The target is the heme-degrading monooxygenase HmoA from Microbacteriaceae.

Target sequence: MPLEIAFIPVNGAHADRFAQAATVALTDIFPQAPGFIRGECRRGVERPDTFVLLLEWERLEDHTEGFVKSELFIRWVELTDGLIAGAPVVEHWESTSGRGSAEKALA

Starting binder sequence: KKKKKKKSKKKAKKLMAKMKRFIRMMKFLRRAIARYMLQMANSDEDDEAIAQYIELLMDQLEIAAERYVKVRKEFREAMKKQ

Computed backbone of the complex, before any changes:
């Protein structure tokens, strides 16, 4: 189950609008894509003009052959049109380990 | 008779809406591609990310054009049966 990480440049003036668009995409666009598992969007602390979109897919081709060739991708591009300061950098990452959590920190 | 013709008109109307959607998609994609091509041309650096994103948009434009042609054929067939 690969993780897609998209590094998205966004001017600070558009940060709130982009966050709203990302929320719409995470609720109304990505969940309709075959093979989509879950996602979230975060803003850089050290680089506040960079957002990361984190999307989990069942298979790599669900993103690279499915989503990016679908009308859903066009909806995403339209939704974010004028808000993105440049081309996103998109990478895919595979799991190499199990997961850990801080039980005390969640209490 | 009227019910059958009414269903055919409904199918043709849905296909027309679909054609209009693909036309809007193609227009948008062409504008987006041009914008990123200009950004790449004005870049002082070799920006692989811009080139890859343009390629994705160009692939989408090709797919939209193919789908438009297919839906247009279906629309023409639906109009012949009216």
């Amino acid at each position: 189950m690969p993780l897609e990480i998209a590094f998205i440049p966004v001017n600070g003036a558009h940060a709130d609008r982009f966050a709203q668009a990302a929320t719409v995409a995470l609720t109304d666009i990505f969940p309709q894509a075959p093979g989509f598992i879950r996602g979230e969007c975060r803003r850089g602390v050290e680089r506040p003009d960079t957002f990361v979109l984190l999307l989990e897919w069942e298979r790599l081709e669900d993103h690279t052959e499915g989503f990016v060739k679908s009308e859903l991708f066009i909806r995403w591009v339209e939704l974010t049109d004028g808000l993105i300061a440049g081309a996103p950098v998109v990478e895919h990452w595979e799991s190499t380990s199990g997961r850990g959590s801080a039980e005390k920190a969640l209490a | 008779k009227k019910k059958k013709k009414k269903k055919s008109k409904k199918k043709a109307k849905k296909l027309m809406a679909k054609m209009k959607r693909f036309i809007r998609m193609m227009k948008f994609l062409r504008r987006a591609i041009a914008r990123y091509m200009l950004q790449m041309a004005n870049s002082d650096e070799d920006d692989e990310a811009i080139a890859q994103y343009i390629e994705l948009l160009m692939d989408q434009l090709e797919i939209a054009a193919e789908r438009y042609v297919k839906v247009r054929k279906e629309f023409r067939e639906a109009m012949k049966k009216q």

All structures and binding effects here are computed, not measured, and may be mistaken.

The first mutant, M25D, ranks far higher than the starting binder. Met25, in the binder's first helix, rests against the target's Glu71 and Ile74. Aspartate keeps the Ile74 contact and adds a salt bridge to target Arg75, which seems to outweigh the like charges of nearby Glu71 and Glu78. Binder Arg67 also gains a hydrogen bond to the target's Lys69 backbone. This mutant becomes the parent sequence.

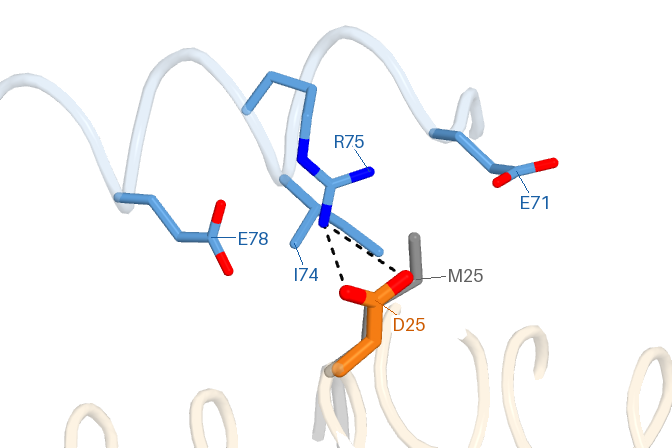
M25D beside target Glu71, Ile74, Arg75 and Glu78, with the old side chain gray, the new one orange and target residues blue. Only one of the repeated predictions is pictured each time, with dashes for its possible hydrogen bonds; some don't hold up in repeat predictions, and the text doesn't count them.

With I63F+R67S, both in the second helix, predicted affinity falls. Phenylalanine extends position 63's contact from target Lys69 to Ser70 and Ile74, but Ser67 loses the hydrogen bond to Lys69. Binder Gln60 also loses its Lys69 contact and its bond to the Ser70 backbone. The added packing apparently cannot replace these bonds.

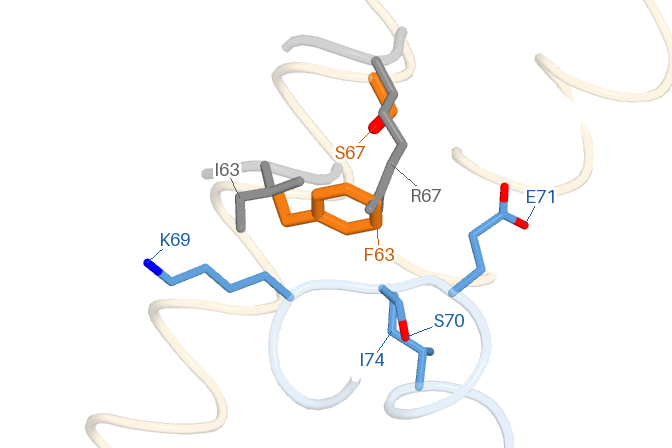
I63F+R67S with target Lys69, Ser70, Glu71 and Ile74.

R21E+D25L ranks far below the parent sequence. The binder gives up Arg21's salt bridge to target Glu71 and Asp25's to Arg75, although Leu25 still touches Ile74. Binder Arg67 switches from the Lys69 backbone to Glu71. This end of the target helix seems to need matched charges, though either mutation could dominate the loss.

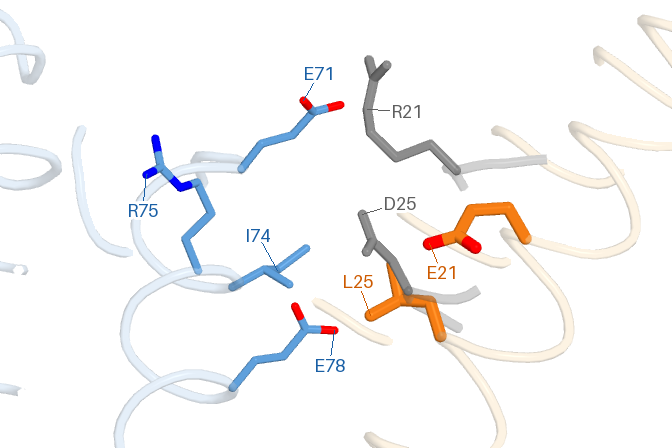
R21E+D25L with target Glu71, Ile74, Arg75 and Glu78.

Predicted affinity falls for R21K+R67Y. Lysine preserves the salt bridge to target Glu71, whereas Tyr67 makes no lasting contact in place of arginine's bond to the Lys69 backbone. That lost bond is the likelier cause, as it also disappears in the mutant carrying R67S.

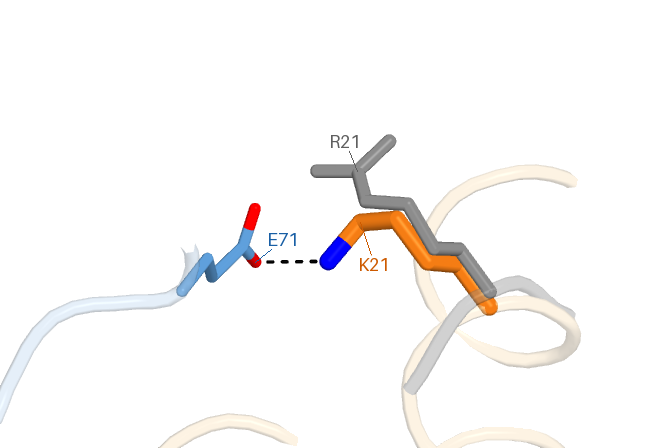
R21K beside target Glu71.

R35H+Q60W brings a large fall in predicted affinity. His35 only grazes target Ile84, and binder Arg31 takes over the salt bridge to Asp81. Gln60 bonds to the target backbone at Val68 and Ser70, but tryptophan keeps only the Val68 bond. Binder Arg21, Ile63 and Arg67 also lose their partners, with Arg67 turning to Glu71, so the bulky ring may be unsettling its surroundings.

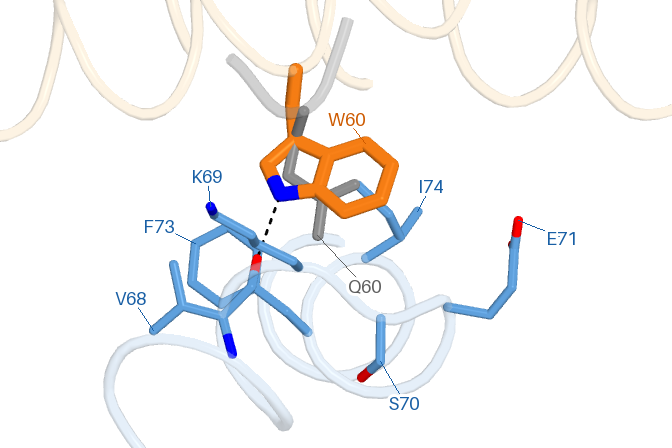
Q60W among target Val68, Lys69, Ser70, Glu71, Phe73 and Ile74.

The mutant Y36L+Q60W ranks far lower. Leucine gives up Tyr36's light contact with target Ile84, Gly86 and Ala87, and binder Gln39 loses its hydrogen bond to the Ala85 backbone. Trp60 again lacks the Ser70 bond. Sharing Q60W with the previous mutant casts suspicion on tryptophan, though it is never tested alone.

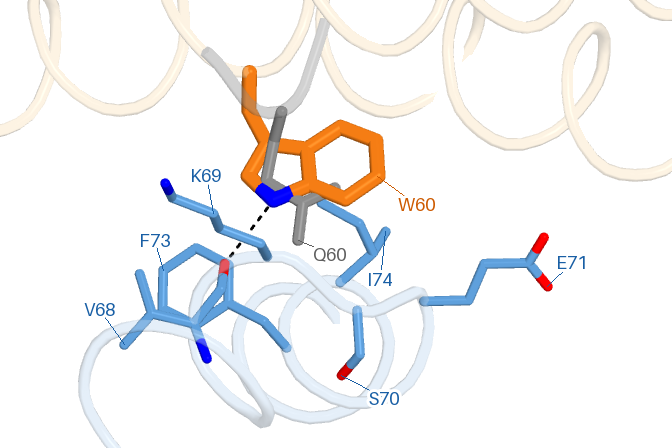
Q60W, from Y36L+Q60W, with target Val68 to Glu71, Phe73 and Ile74.

For L29F+Q60R, predicted affinity falls steeply. In the parent sequence, Leu29 brushes target Ile74 and Gln60 sits against the same residue. Enlarging both may crowd this spot, but the mutant has no reliable bound structure in which to check.

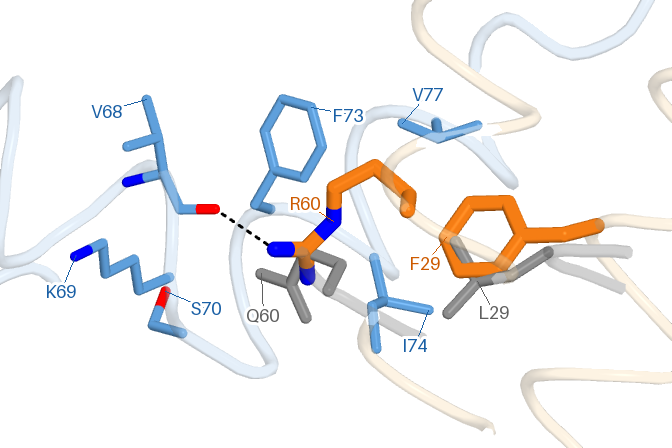
L29F+Q60R with target Val68, Lys69, Ser70, Phe73, Ile74 and Val77.

F28R on its own ranks far lower. Phe28, in the first helix, lies across target Val77, Glu78 and Asp81. Those acids might look inviting for arginine, yet the complex can no longer be modelled with confidence. The flat, nonpolar ring probably covers Val77 and the acids' carbon stems in a way a flexible, charged chain cannot.

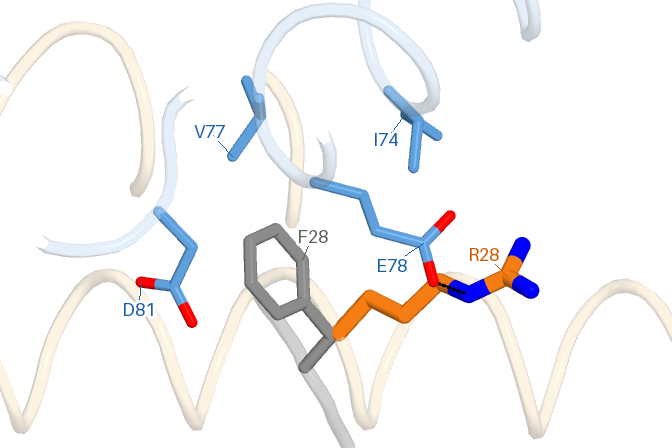
F28R with target Ile74, Val77, Glu78 and Asp81.

Predicted affinity is much lower with L57V+Q60R. The shorter Val57 touches target Phe73 instead of Val77. Arg60 bonds to the backbone of Lys69 and Ser70 but drops the Val68 bond. Both replacements tried at position 60 break up glutamine's pairing with Val68 and Ser70, which suggests that its amide fits this backbone particularly well.

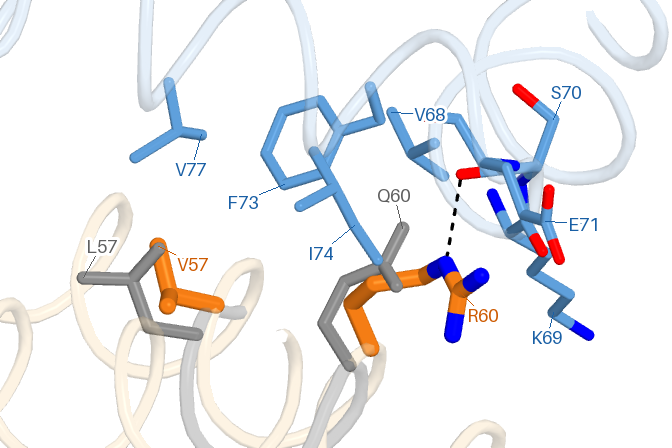
L57V+Q60R with target Val68 to Glu71, Phe73, Ile74 and Val77.

F22H+L57A leaves predicted affinity about level, and the parent sequence stays. His22 has a fainter contact with target Glu71 than phenylalanine has, and Ala57 no longer reaches Val77. Neither contact seems essential, which points to Q60R as the likelier problem in the previous mutant.

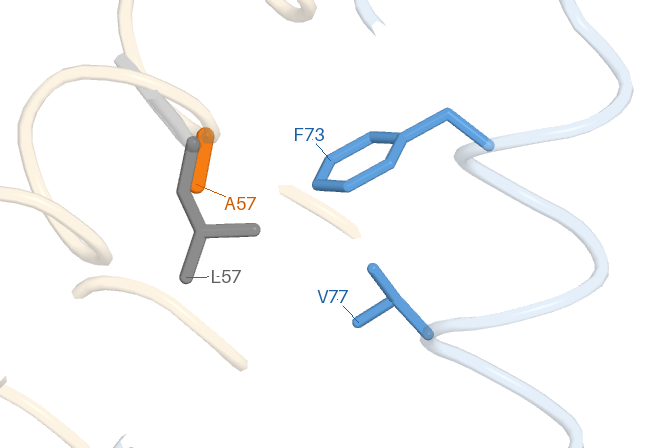
L57A with target Phe73 and Val77.

With D25F+Y53Q, the design ranks far lower. Phenylalanine removes the charge that pairs with target Arg75, and glutamine removes the second-helix ring that rests on Ala87 and Pro88. Either loss could matter, and the modelled placement is too uncertain to show new contacts.

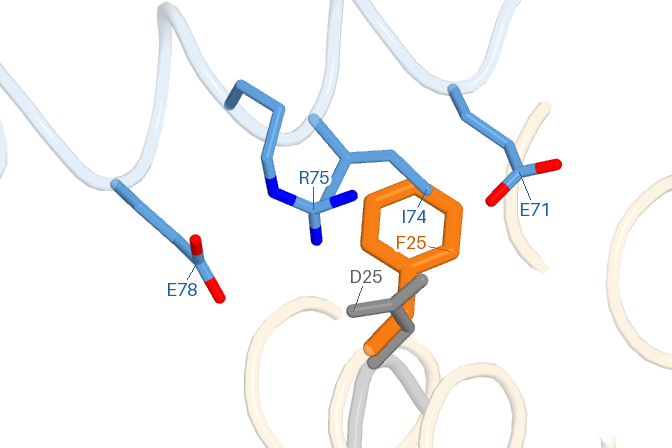
D25F, laid onto the parent sequence's pose, with target Glu71, Ile74, Arg75 and Glu78.

Predicted affinity rises with Q39L+L56D. Leu39 trades a hydrogen bond to the target's Ala85 backbone for slight contact with Ala85 and Gly86. Asp56 keeps leucine's contact with target Val68 and adds Phe73. The contacts do not readily explain the gain, since a bond is lost and a charge now adjoins nonpolar residues. Both mutations enter the parent sequence.

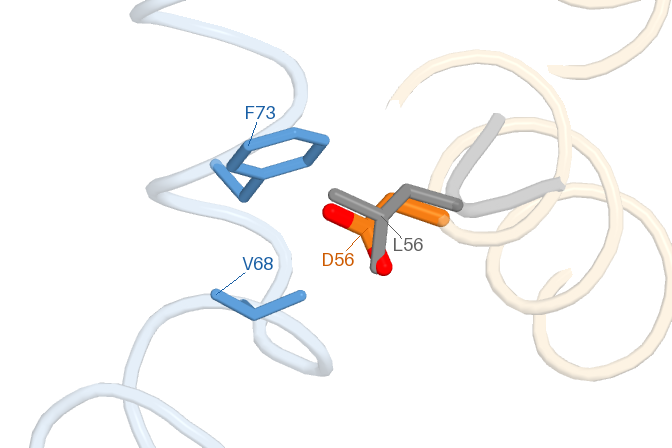
L56D with target Val68 and Phe73.

F75Y ranks about the same and is not kept. Neither ring at this second-helix position makes steady contact with the target, so the added hydroxyl presumably has nothing there to engage.

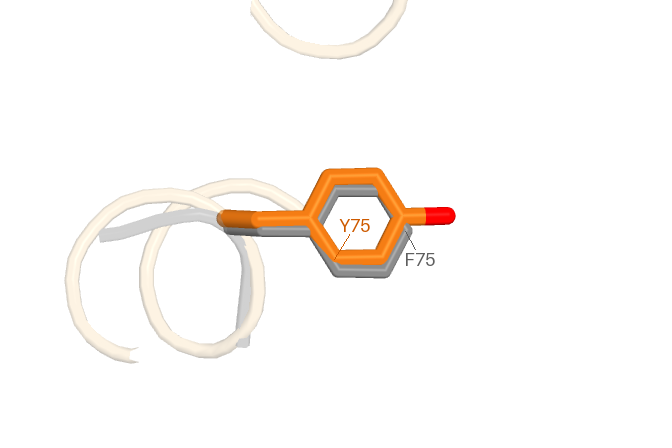
F75Y, with no target residue near enough to draw.

F28R+I63Y sends predicted affinity far down, and no dependable complex emerges. The binder loses Phe28's ring over target Val77, Glu78 and Asp81, while tyrosine replaces the isoleucine beside Lys69. F28R alone already causes a large fall, so little can be learned about Tyr63.

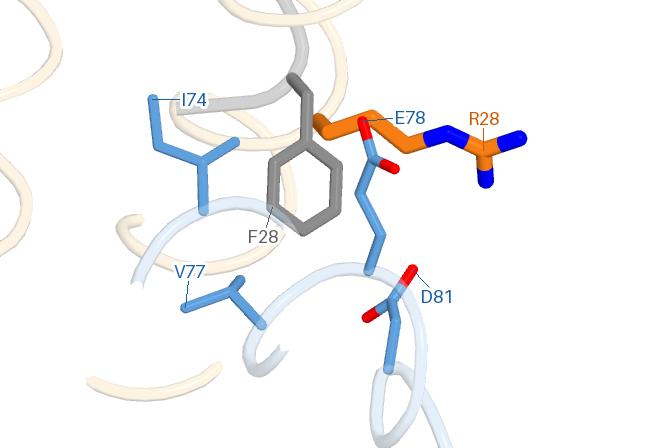
F28R, from F28R+I63Y, with target Ile74, Val77, Glu78 and Asp81.

The mutant A32V+A64T ranks higher. Neither alanine holds a contact with the target, whereas Val32 reaches Val77 and Asp81, and Thr64 skims Ile74. Binder Leu29 settles against Ile74, Leu57 gains Phe73, and Tyr36 bonds to the Gly86 backbone, while Asp56 loses Phe73 and Gln60 loses Lys69. The slightly larger side chains plausibly fill gaps along the target helix, though their shares cannot be separated. Both join the parent sequence.

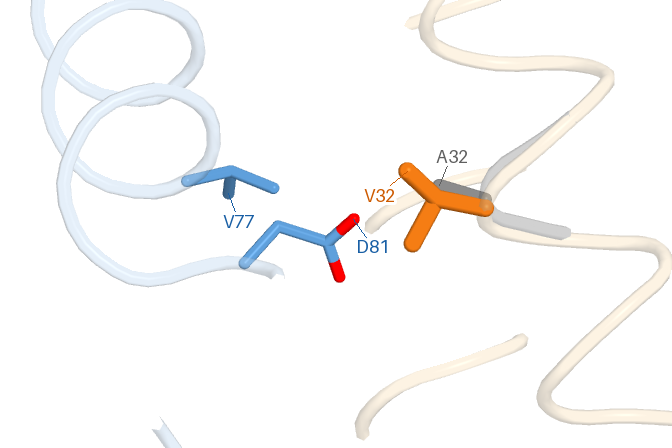
A32V with target Val77 and Asp81.

Predicted affinity hardly moves with D46K, so the parent sequence is retained. This residue lies in the loop between the binder's helices and has no steady target partner with either charge, which probably explains why the reversal matters so little.

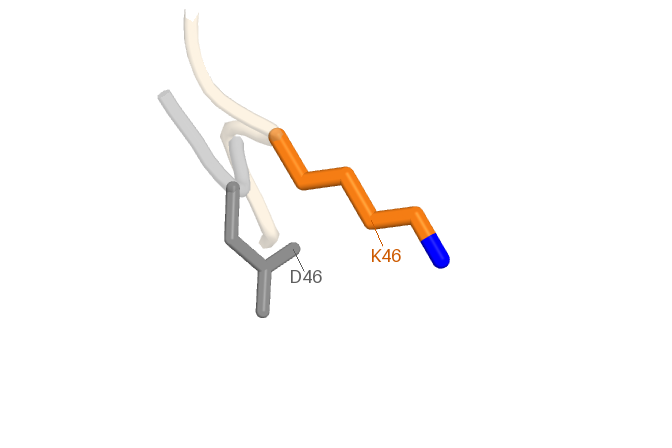
D46K, with no target residue within drawing range.

R35M+Y36R ranks far lower. Methionine cannot form Arg35's salt bridge to target Asp81, and arginine replaces the ring that packs against Gly86 and Ala87 and bonds to the Gly86 backbone. The binder cannot be placed reliably, so the damage cannot be assigned to either mutation.

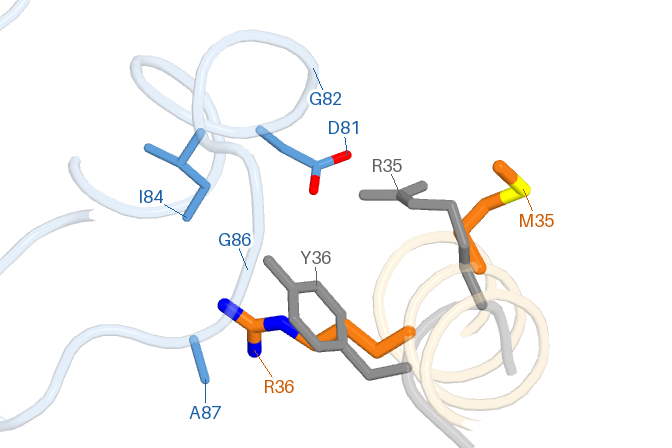
R35M+Y36R, laid onto the parent sequence's pose, with target Asp81, Gly82, Ile84, Gly86 and Ala87.

The best design overall carries M25D+A32V+Q39L+L56D+A64T. It ranks far above the starting binder, and its interface is predicted with confidence.

Final binder sequence: KKKKKKKSKKKAKKLMAKMKRFIRDMKFLRRVIARYMLLMANSDEDDEAIAQYIEDLMDQLEITAERYVKVRKEFREAMKKQ

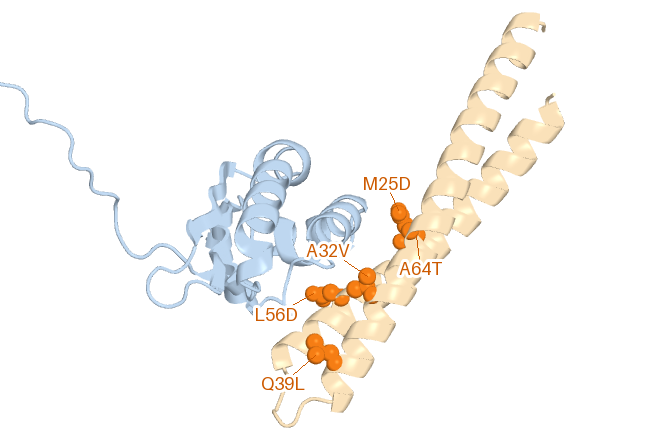
The whole final complex, with the target pale blue, the binder pale orange and side chains that differ from the start as orange spheres.

The predictions favor a binder that covers the target's Phe73, Ile74 and Val77 with nonpolar side chains and surrounds them with matched polar groups. The firmest evidence, from single mutations, supports aspartate at binder position 25, facing Arg75, and phenylalanine at 28, over Val77. Mutants with paired changes support glutamine at 60 and arginine at 67 for the target backbone from Val68 to Ser70, and positive charges at 21 and 35 for Glu71 and Asp81. They also favor tyrosines at 36 and 53 along Gly86 to Pro88, and modest bulk from Val32 together with Thr64. Leu39 and Asp56 are favored as a pair, for unclear reasons.

The predictions argue against arginine at 28 and, less directly, against tryptophan or arginine at 60, a nonpolar residue at 25, and giving up the backbone bond from 67. The changes tried at binder positions 22, 46 and 75, and alanine at 57, appear to be tolerated but offer no predicted gain.